Designing a minibinder against a MarR-type helix-turn-helix protein

How does a small helical protein hold on to a surface rich in lysine and arginine? Such side chains offer charge at their tips and greasy stems beneath, and a partner has to accommodate both. Our target is an HTH MarR-type domain-containing protein from Lactobacillales. Every structure and every effect on binding described here comes from prediction, not from laboratory testing.

The target: MNTAYLLLNASKKLKYNLNQTMEHYGLTAQQWAVIQRIGQSEESLTAGQISQSLDIDKQTLSGIIKRLEEKNLIVRHRVPTDRRAFLLHLSSDEEKDLRLYKKASEEVLEQFLSPLTLTERETLDHLLSKLQYEGENG

The starting binder, of 86 residues: SEEELDKKREKDADEVVKELKGLKGVLPEWAIDYLIDQALGGIFGNSKEYREEFDEEEISEEEYEEIFKKMKEKIKALIEEFKALQ

The predicted pose of the binder on its target:
């Protein structure tokens, strides 16, 4: 009966804490999520792939991409065989800072999860995964 | 034309970003950055570069103005939400 509110509140608290921490590096939590997604991929990603994998709407993502380009954190290239698509890459000059961003965000997550035992965290991961897959298929 | 609409987008962006940066001292910097991301998404997300990537159709200047108006309403609501979180 309170599960929905608990889930929404937990999400809001985590997002707030991530934003507060990433502000030290001049980023929002969403900007960091995009950078991290691009940096974890061995292949360059289209905006559509990022939008789908992070579940960020197209309009919001376009604003994030534009801001990250202005900060010289990402670079885009047109796909040679399909001019309707473009590929996103991290700027080579900023890859060294990714380690610091990742460490900071992991510390926020650890603090957020600290009330949970390791077993409880594993159970939570399992349950949330079930909701993601079952909810998508209805 | 697309060229004329792009000029309008750039002008609208400059004005909105300047207004949002004026919230320094009222909101945290991350919140201002978040709002700027939302605004640029509303202004440029319907441009040719992004519209074609997402298989969306061309829009008229009138449709752009409606999107821009709705984006500003959303920004206004978010500002109040962020003020309440402080």
């Amino acid at each position: 009966m309170n599960t929905a509110y608990l889930l929404l509140n937990a999400s809001k608290k985590l997002k707030y804490n991530l934003n507060q921490t990433m502000e030290h590096y001049g980023l929002t939590a969403q900007q960091w999520a995009v950078i991290q997604r691009i940096g974890q991929s061995e292949e360059s990603l289209t905006a559509g792939q990022i939008s789908q994998s992070l579940d960020i709407d197209k309009q919001t993502l376009s604003g994030i991409i534009k801001r990250l380009e202005e900060k010289n954190l990402i670079v885009r290239h047109r796909v040679p065989t399909d001019r309707r698509a473009f590929l996103l890459h991290l700027s080579s000059d900023e890859e060294k800072d990714l380690r610091l961003y990742k460490k900071a965000s992991e510390e926020v997550l650890e603090q957020f999860l600290s009330p949970l035992t390791l077993t409880e965290r594993e159970t939570l991961d399992h349950l949330l995964s079930k909701l993601q897959y079952e909810g998508e298929n209805g | 034309s697309e060229e004329e609409l792009d000029k309008k987008r750039e002008k609208d962006a400059d004005e909105v970003v300047k207004e949002l940066k004026g919230l320094k001292g009222v909101l945290p910097e991350w919140a201002i950055d978040y709002l700027i991301d939302q605004a640029l998404g509303g202004i440029f997300g319907n441009s040719k570069e992004y519209r074609e990537e997402f298989d969306e159709e061309e829009i008229s200047e009138e449709e752009y103005e409606e999107i821009f108006k709705k984006m500003k309403e959303k920004i206004k609501a978010l500002i109040e939400e962020f003020k309440a979180l402080q």

Binder W30, in the second helix, rests against target Y16, N19 and E23. Is the swap W30F deleterious to binding? Yes, the prediction is weaker. Phenylalanine keeps N19 and E23 but loses Y16 and a backbone hydrogen bond to E23, so the larger indole probably spans this patch better.

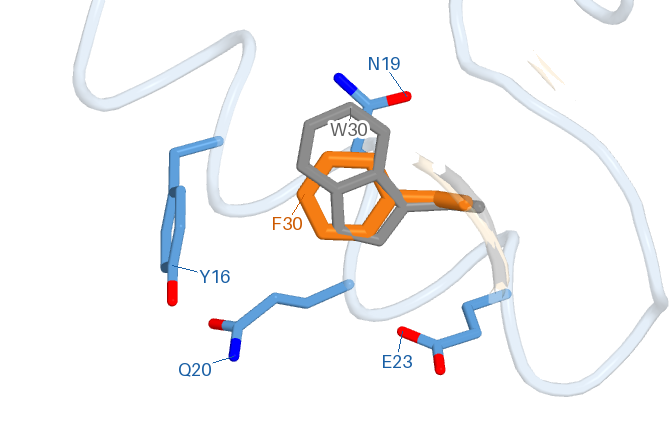
W30F beside target Y16, N19, Q20 and E23, with the old side chain gray, the new one orange and target residues blue. The close-ups each come from a single predicted structure, whose polar contacts are dashed; the discussion ignores those that don't recur across predictions.

Binder G42 and G45 only graze target Q59 and S62, respectively. Does pairing G42A with G45E undermine what the design already does well? Yes, predicted binding falls sharply. E45 hydrogen-bonds to target Q59, but binder Y50 leaves target R76 and F86. The third helix may be displaced, though neither swap can be singled out.

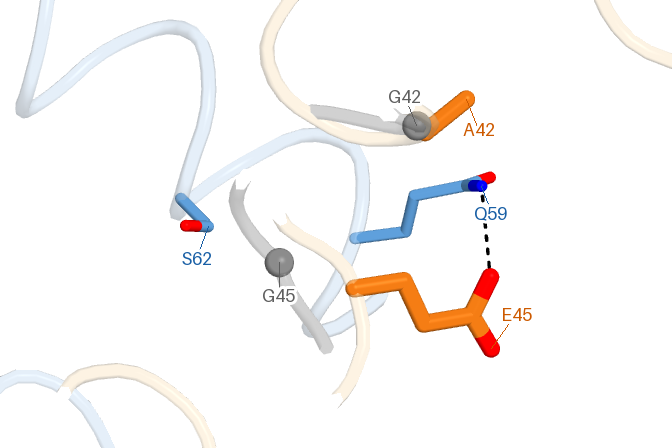
G45E and G42A with target Q59 and S62.

Binder D33 forms salt bridges with target R67 and K71, while binder E53 lies against target A47, A85 and F86. Which binds more strongly, the starting design or a variant with D33V and E53D? The starting design, by a wide predicted margin. The variant finds no reliable placement. Removing one carboxylate and shortening another's reach could each contribute.

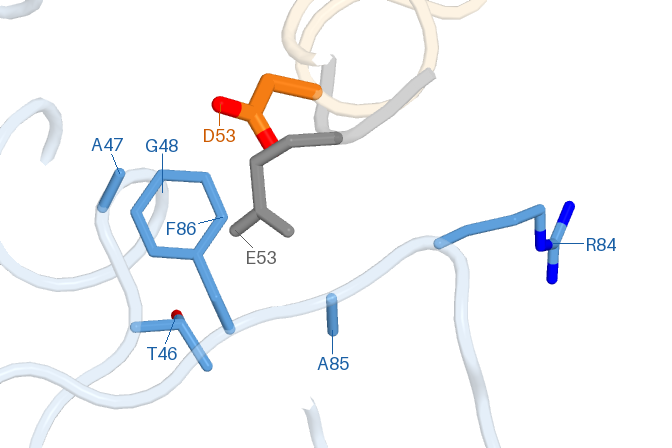
E53D, laid onto the earlier design's pose, with target A47, G48, R84 and F86.

Binder I36 leans on target R67. With I36Q, does the binder become less sticky? No, it is predicted to become stickier, and this is now the best design so far. Glutamine still lies along R67, and binder D33 gains contact with target T28 and a hydrogen bond to Q31. A polar side chain plausibly suits this charged neighborhood better.

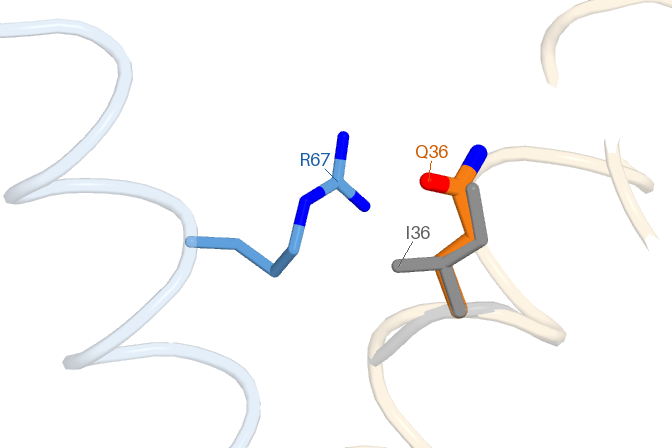
I36Q with target R67.

Binder W30 still covers target Y16, N19 and E23, and binder E56, in a loop, brushes target K58. Should W30T with E56G keep, gain or lose binding? A heavy loss is expected, with no dependable complex. Losing the indole fits the earlier phenylalanine result, but glycine may also loosen the loop.

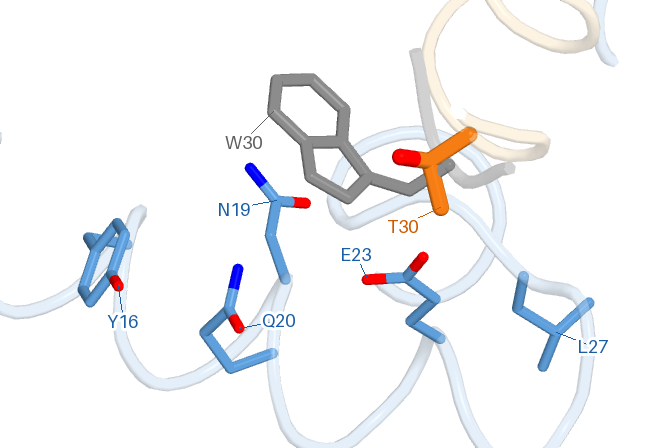
W30T with target Y16, N19, Q20, E23 and L27.

Binder D14 has no lasting target contact, and binder G45 grazes target S62. Are D14E and G45A together deleterious? No, they are predicted to help, and both join the best design so far. The new residues hardly touch the target, but binder E49 gains a salt bridge to target K66 and binder Y34 reaches target Q30, while some other packing is lost. The benefit may be indirect.

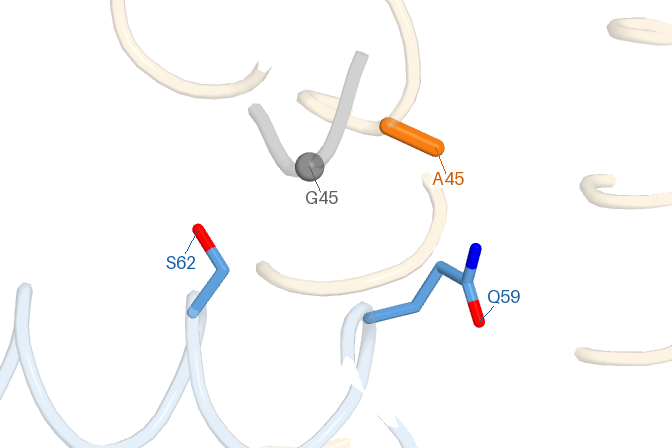
G45A with target Q59 and S62.

Binder E52 now pairs with target R78, and binder E81 skims target K12. Do E52I and E81F undermine the best design so far? Yes, modelled binding weakens. I52 settles against target R84 and F86, while F81 finds no stable partner. The new packing perhaps fails to repay the lost salt bridge, though the swaps are not separated.

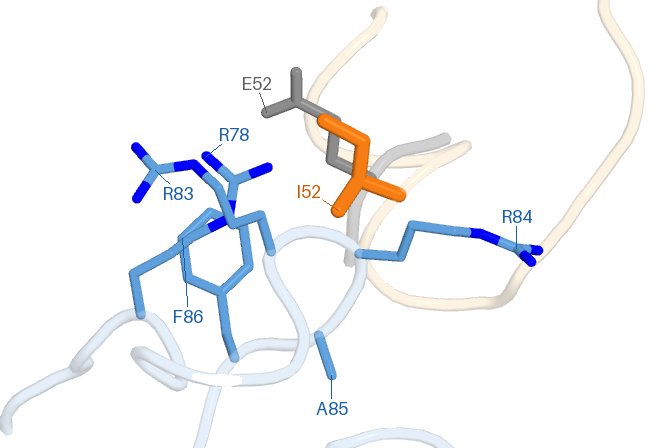
E52I with target R78, R84 and F86.

Binder D37 hydrogen-bonds to target Q31, touches I64 and forms a salt bridge with R67. How does D37Y rank against the best design so far? Far below it in predicted binding, with no credible placement. This swap stands alone, and it suggests that a bulky neutral ring cannot replace a compact carboxylate here.

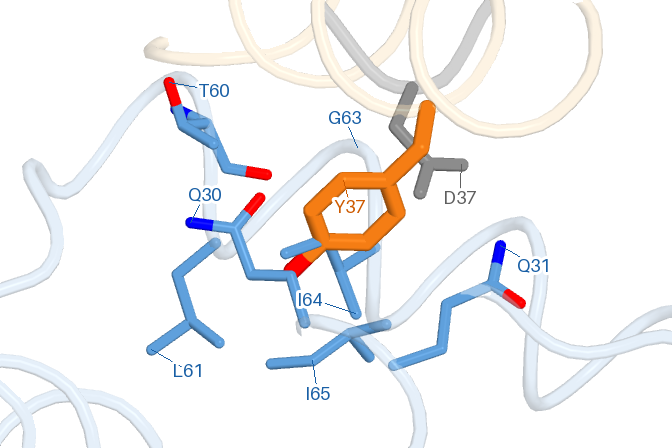
D37Y, laid onto the earlier design's pose, with target Q31, T60, G63 and I64.

Binder D37 has those same partners, while binder E53 now touches target A47, hydrogen-bonds to S62 and pairs with R76. Do D37N and E53A make the binder less sticky? Yes, much less in the prediction, which yields no trustworthy complex. Asparagine keeps aspartate's shape without its charge, but alanine also removes a carboxylate, so either could be responsible.

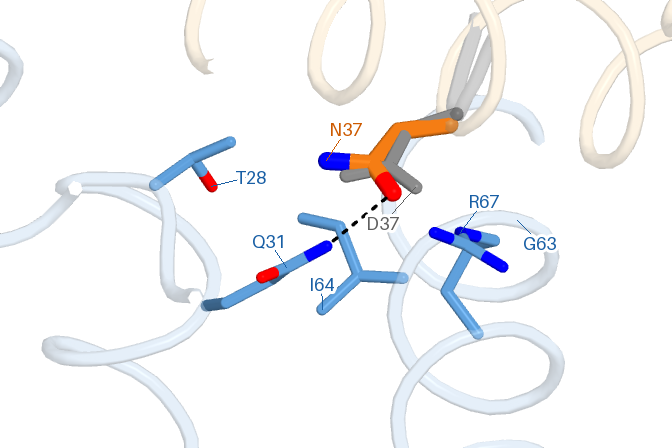
D37N with target T28, Q31, G63, I64 and R67.

Binder Y34 touches target Q30, binder D37 holds target Q31 and R67, binder F44 rests on target K66, and binder Y50 meets target K58, Q59 and S62. Will Y34M, D37E, F44H and Y50K together keep, gain or lose binding? They are expected to lose a great deal, and the placement becomes uncertain. Glutamate may be too long, or lysine repelled by this basic surface, but the trial cannot tell us.

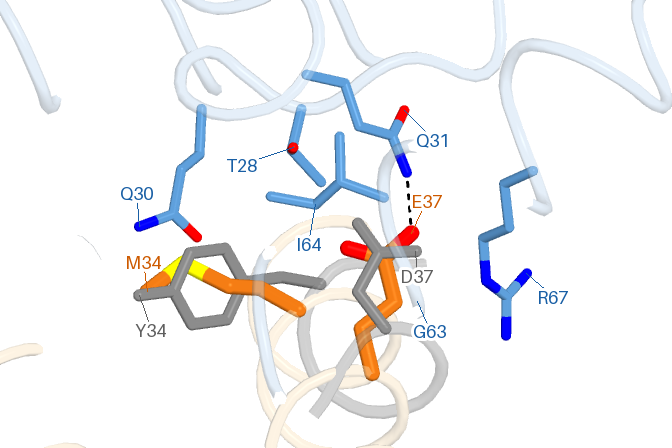
D37E and Y34M with target Q30, Q31, I64 and R67.

Binder Q38 hydrogen-bonds to target T60, binder L40 touches target R67, and binder L85 touches target Y16, while binder G42 has no steady partner. Is combining Q38E, L40Y, G42A and L85E deleterious? No, predicted binding improves, and all four enter the best design so far. Y40 spreads across target G63, K66, R67 and E70, hydrogen-bonding to E70. E38 keeps its bond to target T60 and adds packing, E85 retains target Y16, and A42 grazes target Q59. Tyrosine's ring and hydroxyl offer an appealing explanation, though the credit belongs to the group.

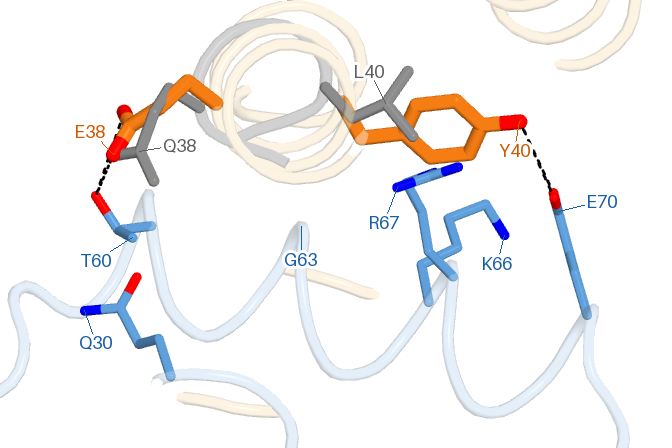
L40Y and Q38E with target T60, G63, K66, R67 and E70.

Binder D37 still meets target Q31, I64 and R67, while binder F44, E56 and E85 meet target K66, K58 and Y16, respectively. Do D37N, F44W, E56Q and E85N undermine this arrangement? Yes, severely in the model, leaving no convincing complex. Removing three negative charges probably hurts against a basic site, and the larger ring may also crowd it.

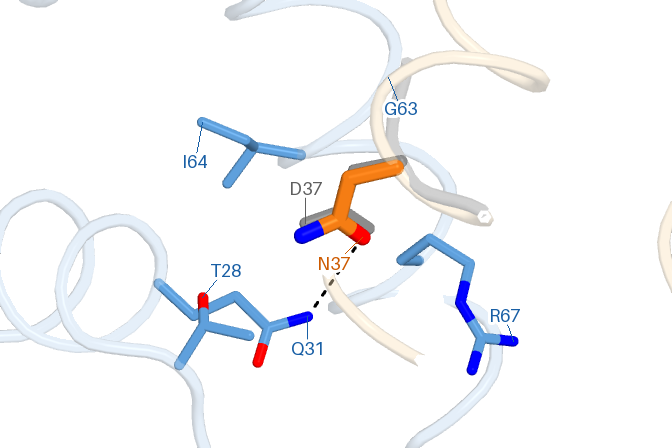
D37N with target T28, Q31, G63, I64 and R67.

Binder Y34 now only skims target T28 and Q30. Which binds more strongly, Y34H or the best design so far? The best design so far, by prediction. Histidine skims the same residues, so local contacts do not explain the drop. Elsewhere, binder Y50 shifts from target S62 toward K66, E69 and R76.

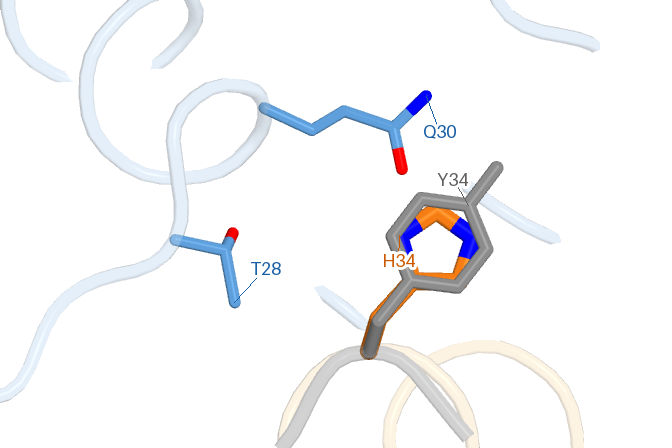
Y34H with target T28 and Q30.

Binder I67, in the fourth helix, brushes target Q59. Does I67L leave the binder less sticky? Yes, the model favors isoleucine. Leucine makes no lasting contact, binder Y50 shifts again, and binder E56 loses its salt bridge to target K58. The different branching may alter the binder's own packing.

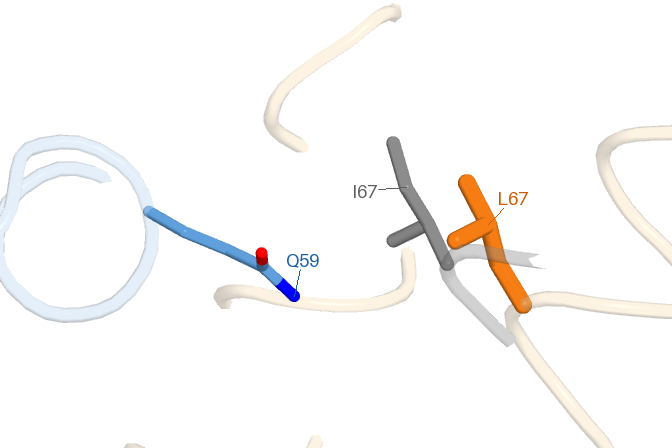
I67L with target Q59.

Binder P28 grazes target E23, and binder E29 lies against it, making a backbone hydrogen bond. Should P28A with E29R keep, gain or lose binding? A large loss is predicted. R29 keeps those contacts and adds a hydrogen bond to the backbone of target E23, so the contacts give no explanation. Proline may help set the start of the second helix, or added positive charge may be unwelcome.

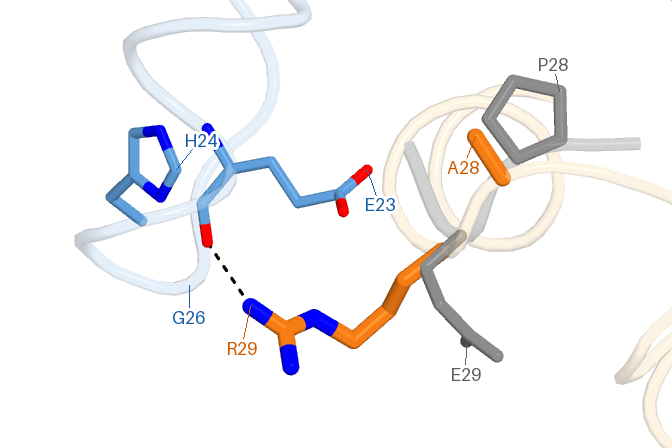
E29R and P28A with target E23, H24 and G26.

Binder E10, in the first helix, pairs with target K66 but sits near the like charge of E70. Is E10A deleterious? Yes, computed binding declines. Alanine makes no steady contact, and binder E56 again loses target K58. The attraction at position 10 apparently outweighs the repulsion.

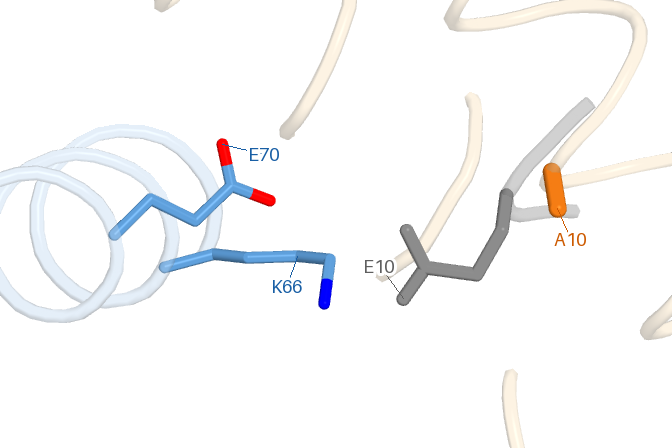
E10A with target K66 and E70.

The best design overall carries D14E, I36Q, Q38E, L40Y, G42A, G45A and L85E. It is predicted to bind far better than the start, with a confidently modelled interface.

Its sequence: SEEELDKKREKDAEEVVKELKGLKGVLPEWAIDYLQDEAYGAIFANSKEYREEFDEEEISEEEYEEIFKKMKEKIKALIEEFKAEQ

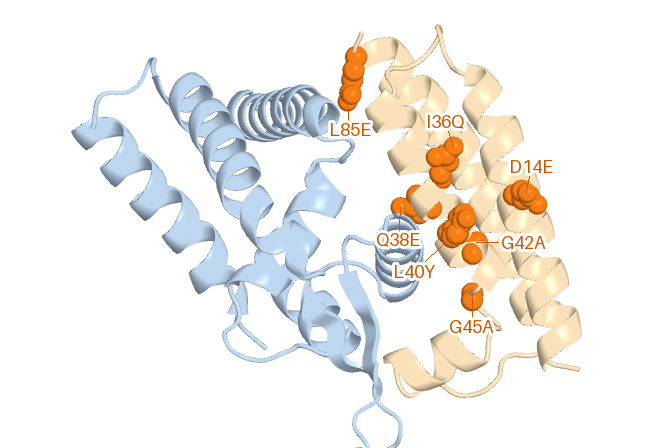
The whole final complex, with the target pale blue, the binder pale orange and side chains that differ from the start as orange spheres.

So what does this target want? The predictions favor acidic side chains facing its basic ones. The clearest cases are binder D37, against target Q31 and R67, and binder E10, against target K66. Binder D33, E49, E53 and E56 extend that pairing to target K71, R76 and K58, although none is tested alone. Beside target R67, glutamine is favored over isoleucine at binder position 36.

The predictions also favor broad rings: binder W30 over target Y16, N19 and E23 and, on less direct evidence, binder Y40 across target G63 to E70, with binder F44, Y50 and F54 supplying further packing. They argue against shrinking W30, putting bulk at D37 or stripping away interface carboxylates. They also discourage casual changes to binder Y34, I67 or the P28 and E29 pair, where the model finds costs that local contacts would not lead us to expect.